Designing a helical minibinder against a bacterial isomerase

A lysine on one of the target's loops offers a binder both a positive charge to pair with and a long hydrocarbon stem to lean on. The target is a bacterial isomerase, and the binder is a 92-residue design that meets it with two helices.

Target sequence: MPQIRIEHSANLAGAFEPGQLALSIHRLCVEHAKATMDACKSRVINVGDVIVADGAAEGFTMHAEIGLLKGRTAEAKGALAEAVLARLAGAVEGKPGVNLSVEVRDMDTDTYRKQVSS

Starting binder: SIIIIRQIIQLQQQIRRLQQRAERLDKQERQAKRQLAQVIRQTGDPNSPAAQRIQRRIQRLDQQQEQIYDQLEQDYEQLRELKAQLAELLAR

The predicted pose of the binder on its target:
Amino acid sequence: MPQIRIEHSANLAGAFEPGQLALSIHRLCVEHAKATMDACKSRVINVGDVIVADGAAEGFTMHAEIGLLKGRTAEAKGALAEAVLARLAGAVEGKPGVNLSVEVRDMDTDTYRKQVSS
Amino acid sequence: SIIIIRQIIQLQQQIRRLQQRAERLDKQERQAKRQLAQVIRQTGDPNSPAAQRIQRRIQRLDQQQEQIYDQLEQDYEQLRELKAQLAELLAR
């Protein structure tokens, strides 16, 4: 862990490089959550259908969800969320009206499993 | 079954102590970062001897926290395994 999901509306494709954005978020997890780089895993999802509010205008969204094992402080998780939000804002620099959000959550240690396939 | 229950309790106590230590180190690191910002503002030099001394302290606090979180991850895995063993014994 961390397990990272970055979802963006299709109309933001080409506004940023997905791999570079994900790697920058990995560095923030190392800095703020004291994660190891080797444990960071991301998926960037281009979402074709995004509806904002009443759907009357073209919707622009980008959301990041960061799953951590419990034990980090609320202050560290808040700092991580703020830093990631700033990185998303930088990725869409100059494009007004993009709905940006970040959530940092604790994964359930009793049900979280991982391994590397052999 | 009493042995596994005792192991679970001891591991939970270790997890709690590690979490409390990580919280204390996080507070110390945040204080050190504020002190670093103050020294840089006063000297205008992020590479002054005073700034470098605080940066080294932050680096040690980072390493200590990383070690604790690595241990917590291992302890969470072991706790899950012990709970599974206990559940298996109680089902017999």

All structures and effects on binding here come from computation, not experiment. That lysine is target K34. Each round makes substitutions in the template, the best binder so far, and is judged against it.

Problem: In helix 2, binder E66 rests on target T36, while binder E73 contacts target L69 and forms a salt bridge with target K114. Is E66Q with E73G predicted to be neutral for binding?

Solution: Yes, about neutral, so the template stands. Q66 lies against target K34 and hydrogen-bonds to the target's A35 backbone, while G73 only grazes L69. Gains at one position may offset losses at the other.

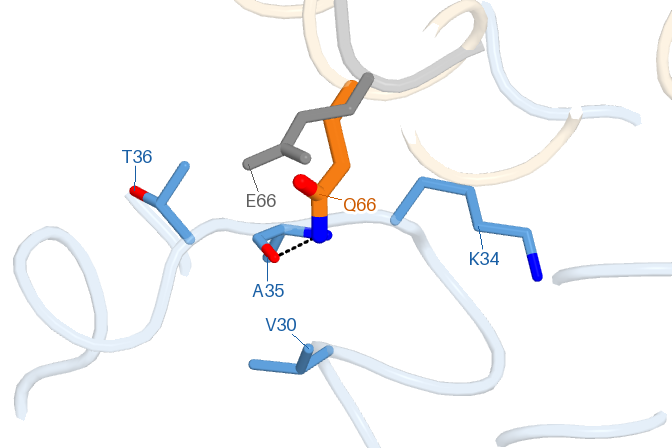
E66Q beside target V30, K34, A35 and T36, with the old side chain gray, the new one orange and target residues blue. Each close-up shows one of several predicted models, with close polar atoms joined by dashes; the text goes by what most predictions agree on, which may be fewer bonds.

Problem: Binder D62, in helix 2, forms a salt bridge with target K34. Does D62E retain, exceed or fall short of the template's predicted binding?

Solution: It roughly retains it and is not adopted. The longer glutamate rests on K34 without the bridge, suggesting that this charge pair is dispensable.

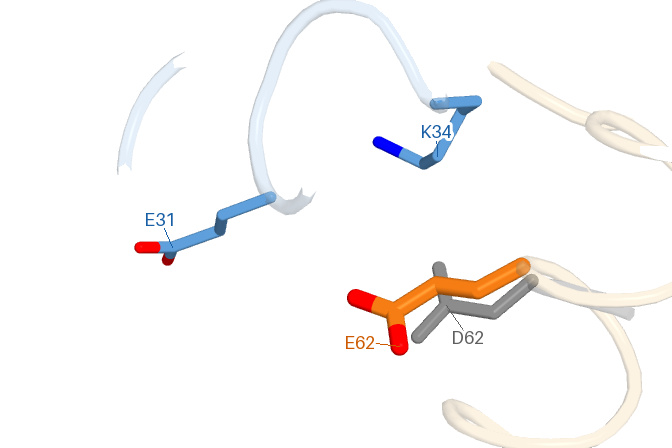
D62E with target E31 and K34.

Problem: D62G removes that same bridging side chain altogether. Keep, cut or indifferent?

Solution: Keep; predicted binding improves, and D62G enters the template. Glycine hardly reaches target K34, but binder E66 now settles against it. Removing the acid may give the lysine room, although glycine usually costs a helix some stability.

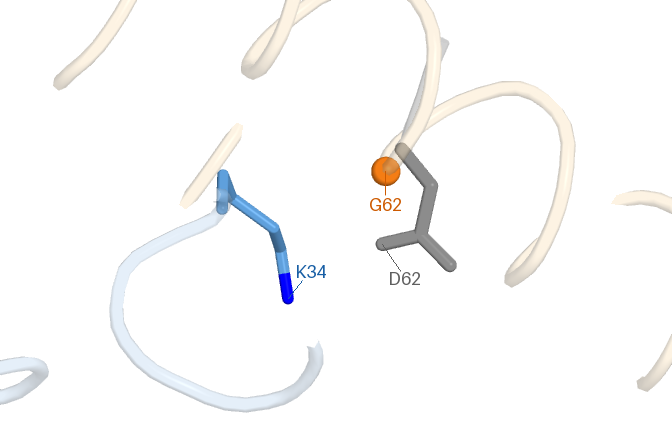
D62G with target K34.

Problem: In helix 1, binder Q19 brushes target G71, and binder Q28 makes no lasting contact. Would Q19I with Q28R bind more weakly or more strongly?

Solution: More strongly, by prediction, and both join the template. I19 nestles against G71, R28 stays clear of the target, and binder E66 leaves target K34. A nonpolar side chain plausibly suits the exposed backbone at a glycine, but neither substitution is tested alone.

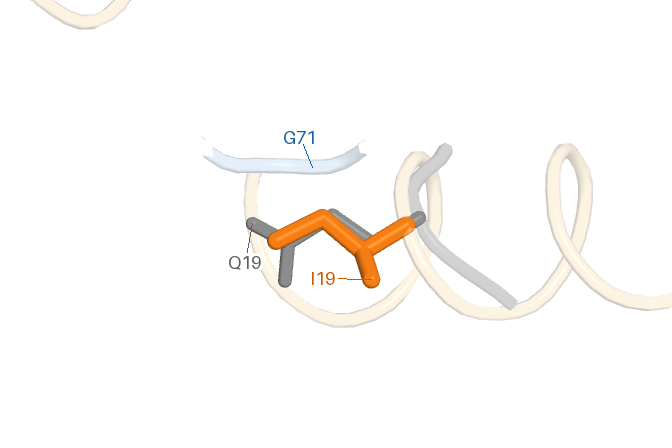
Q19I with target G71.

Problem: Binder E29, in helix 1, forms a salt bridge with target K34. Is E29S a neutral change?

Solution: No, it is predicted to be detrimental and is dropped. Serine makes no lasting contact, probably lacking both the reach and the charge to hold the lysine.

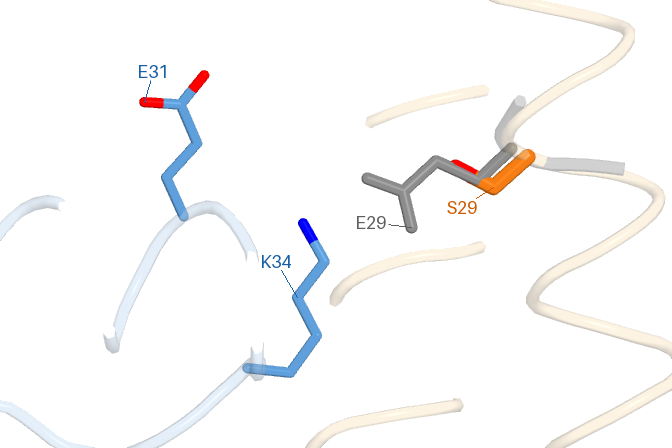
E29S with target E31 and K34.

Problem: E29Q removes the charge facing target K34, and E66D shortens the binder side chain resting on target T36. Does the pair retain, exceed or fall short of the template's binding?

Solution: It falls far short in the prediction and is discarded. No reliable bound arrangement emerges, so there are no contacts to interpret. Losing the acid at 29 may contribute, but E66D could too.

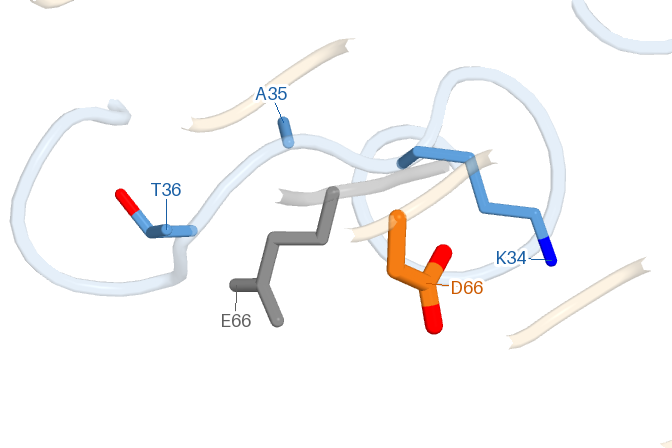
E66D with target K34, A35 and T36.

Problem: Binder Q31, in helix 1, has no lasting contact with the target. What is the call on Q31R: keep, cut or indifferent?

Solution: Indifferent; predicted binding is flat, and the template stays. Arginine does not engage the target either.

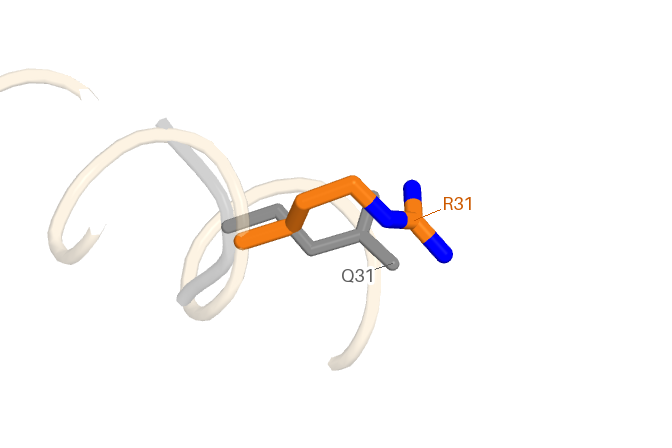
Q31R, with no target residue near enough to draw.

Problem: Binder E73 touches target L69 and pairs with target K114. Would E73F bind more weakly or more strongly?

Solution: More weakly, the model predicts, so E73 stays. The ring contacts target M1, L69 and K114 but cannot form the salt bridge. Since glycine was tolerated here alongside E66Q, awkward bulk may matter as well as lost charge.

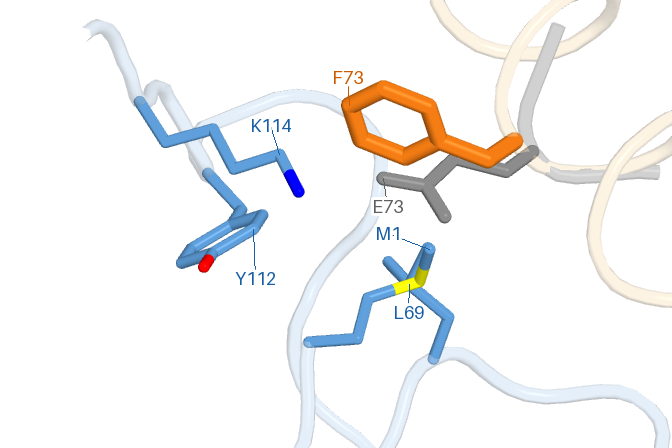
E73F with target M1, L69, Y112 and K114.

Problem: Binder Q65, in helix 2, lies against target K34. Is Q65L neutral?

Solution: Yes, by prediction, and it is not adopted. Leucine makes the same contact, so either side chain can probably support the lysine's stem.

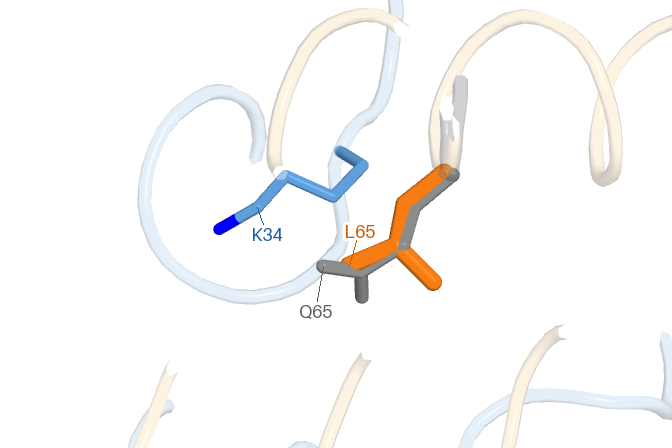
Q65L with target K34.

Problem: Binder L11, in helix 1, makes no regular target contact. Does L11I retain, exceed or fall short of the template's binding?

Solution: It retains about the same predicted binding, and L11 stays. The similarly nonpolar isoleucine also remains off the interface.

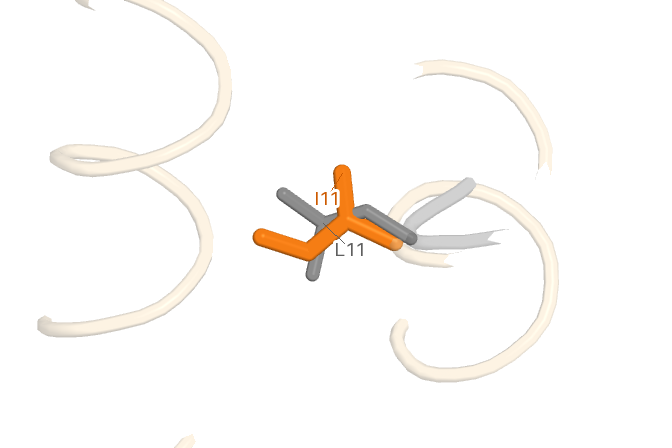
L11I, with no target residue in drawing range.

Problem: Binder G62 grazes target K34. Farther along helix 2, binder R80 lies against target D110 and R113, close to the latter's like charge. Keep, cut or indifferent on G62D with R80H?

Solution: Cut; predicted binding worsens. D62 regains its salt bridge, and H80 touches and hydrogen-bonds to R113 but loses D110. Undoing the helpful D62G could explain the decline, leaving histidine's own effect unknown.

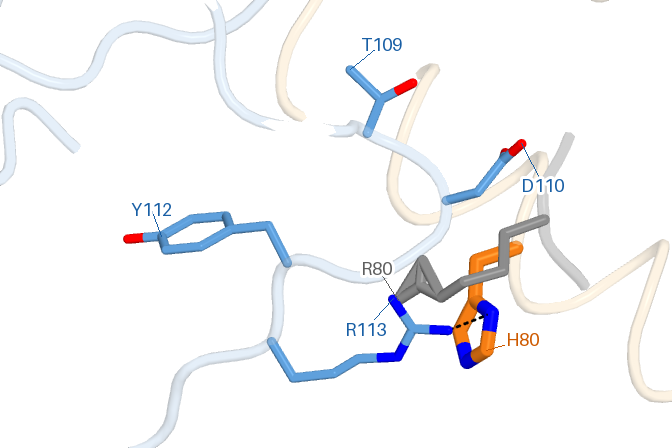
R80H with target T109, D110, Y112 and R113.

Problem: Binder E29 pairs with target K34, and binder E66 rests on target T36. Would E29R with E66Y bind more weakly or more strongly?

Solution: Much more weakly, by prediction, and both are dropped. R29 forms a salt bridge and a backbone hydrogen bond with target E31, but presses a positive charge against K34, a likely penalty. Y66 still touches T36, while binder R30 loses its hydrogen bond to the target's E75 backbone.

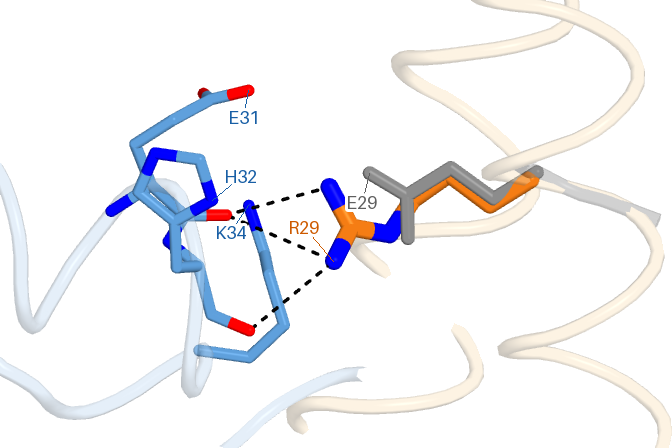
E29R with target E31, H32 and K34.

Problem: Binder I19 sits on target G71, and E29 bridges to target K34. Is I19Q with E29H neutral?

Solution: No, it is predicted to be severely detrimental and is discarded. Q19 only skims target K70 and G71, and H29 touches K34 without a salt bridge. Both losses may contribute.

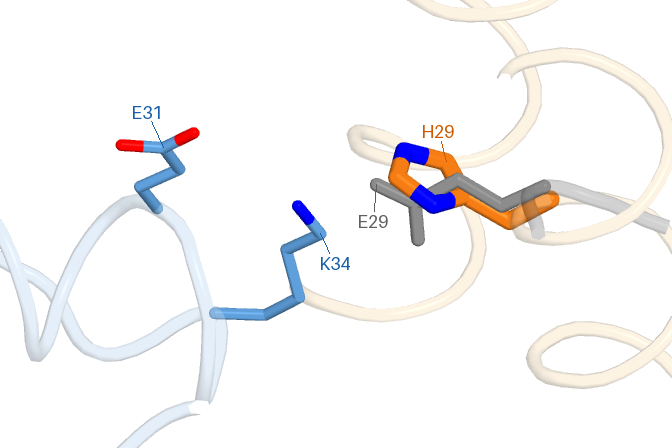
E29H with target E31 and K34.

Problem: Binder E66 rests on target T36. Does E66P retain, exceed or fall short of the template's binding?

Solution: It roughly retains the predicted binding, and the template is unchanged. Proline contacts target K34 instead. It usually disrupts helices, and the contacts do not explain its tolerance here.

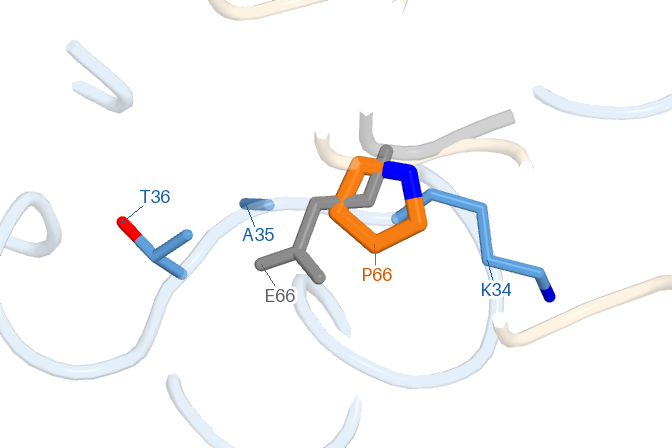
E66P with target K34, A35 and T36.

Problem: E29R, by itself, reverses the binder charge that pairs with target K34. Keep, cut or indifferent?

Solution: Cut; predicted binding worsens. Arginine again bonds with target E31 and lies against K34, and the new bridge apparently cannot replace the old one. The loss is smaller than with E66Y, suggesting that tyrosine added harm in that pairing.

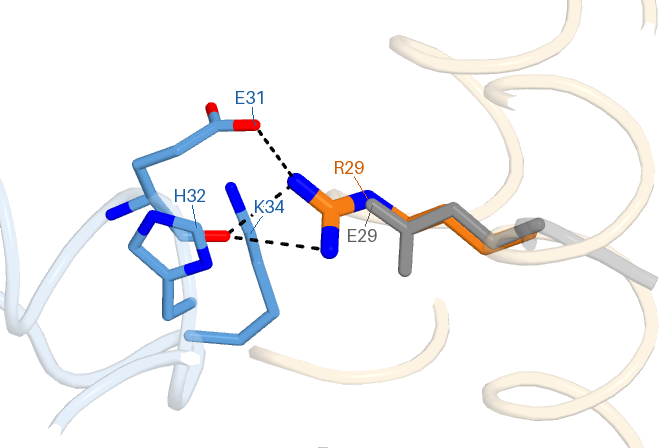
E29R with target E31, H32 and K34.

Problem: In helix 2, binder Q67 has no lasting target contact, and binder D70 just brushes target T36. Would Q67R with D70N bind more weakly or more strongly?

Solution: More strongly, the model predicts, and both enter the template. R67 stays off the target. N70 hydrogen-bonds to T36, and binder E66 trades its packing there for a hydrogen bond. An amide can both donate and accept such bonds, which may suit threonine's hydroxyl, though the pair shares the credit.

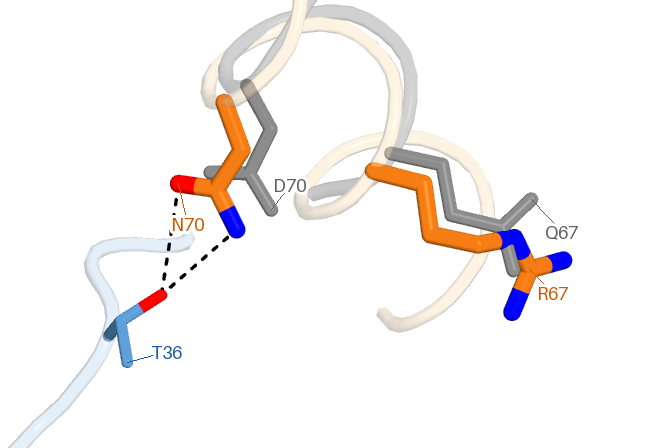
D70N and Q67R with target T36.

Problem: Binder R16, in helix 1, and E88, in helix 2, both lack lasting target contacts. Is R16E with E88Q neutral?

Solution: Yes, in the prediction, and neither is adopted. The new residues also miss the target, which probably explains why their charges matter little.

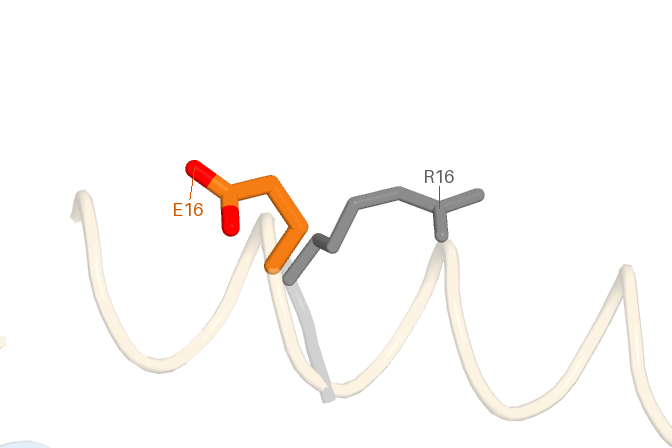
R16E, with no target residue close enough to show.

Problem: Binder Q65 still lies against target K34 in the updated template. Does Q65L now retain, exceed or fall short of its binding?

Solution: It again roughly retains the predicted binding, so Q65 stays. Leucine leans on K34 as before, with no evident benefit from being more hydrophobic.

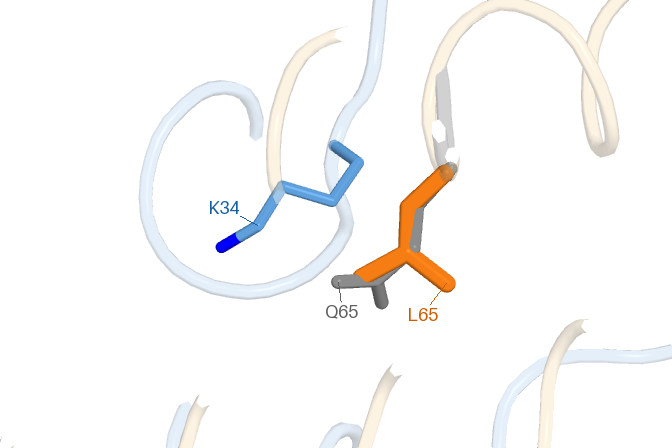
Q65L with target K34.

The best design carries Q19I, Q28R, D62G, Q67R and D70N. It is predicted to bind far better than the start, with a confidently modelled interface.

Final binder: SIIIIRQIIQLQQQIRRLIQRAERLDKRERQAKRQLAQVIRQTGDPNSPAAQRIQRRIQRLGQQQERIYNQLEQDYEQLRELKAQLAELLAR

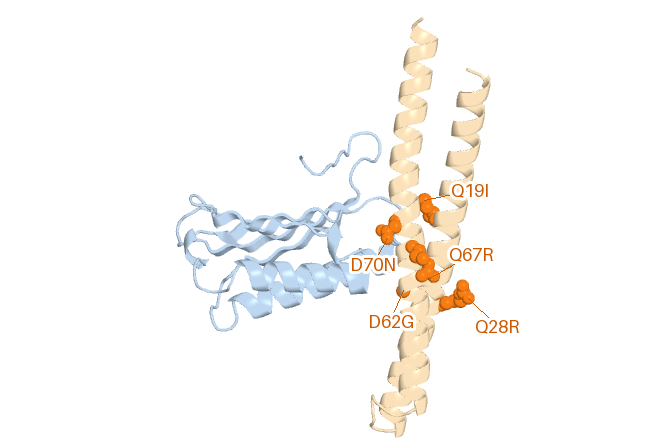
The final complex, with the target pale blue, the binder pale orange and side chains that differ from the start as orange spheres.

The predictions favor glutamate at binder position 29, facing target K34; every variant that replaces it fares worse. Around that lysine, they prefer glycine to an acid at binder 62 and accept glutamine or leucine at 65. They also favor, each as part of a pair, nonpolar I19 against target G71 and polar N70 bonding to target T36 alongside binder E66.

Several binder residues carry the rest of the modelled interface without being tested singly. E23 and D26 meet target T73, and R30 bonds to the target's E75 backbone. Aromatic Y69 lies on target K34 and R72, and Y76 on target L69, K70 and T109. Basic R80 and K83 face target D110.

The predictions argue against a positive or uncharged residue at binder 29, and against a bulky ring at 73, where glutamate pairs with target K114. Substitutions made only away from the interface bring no predicted gain, and an extra contact or salt bridge does not by itself make a design better.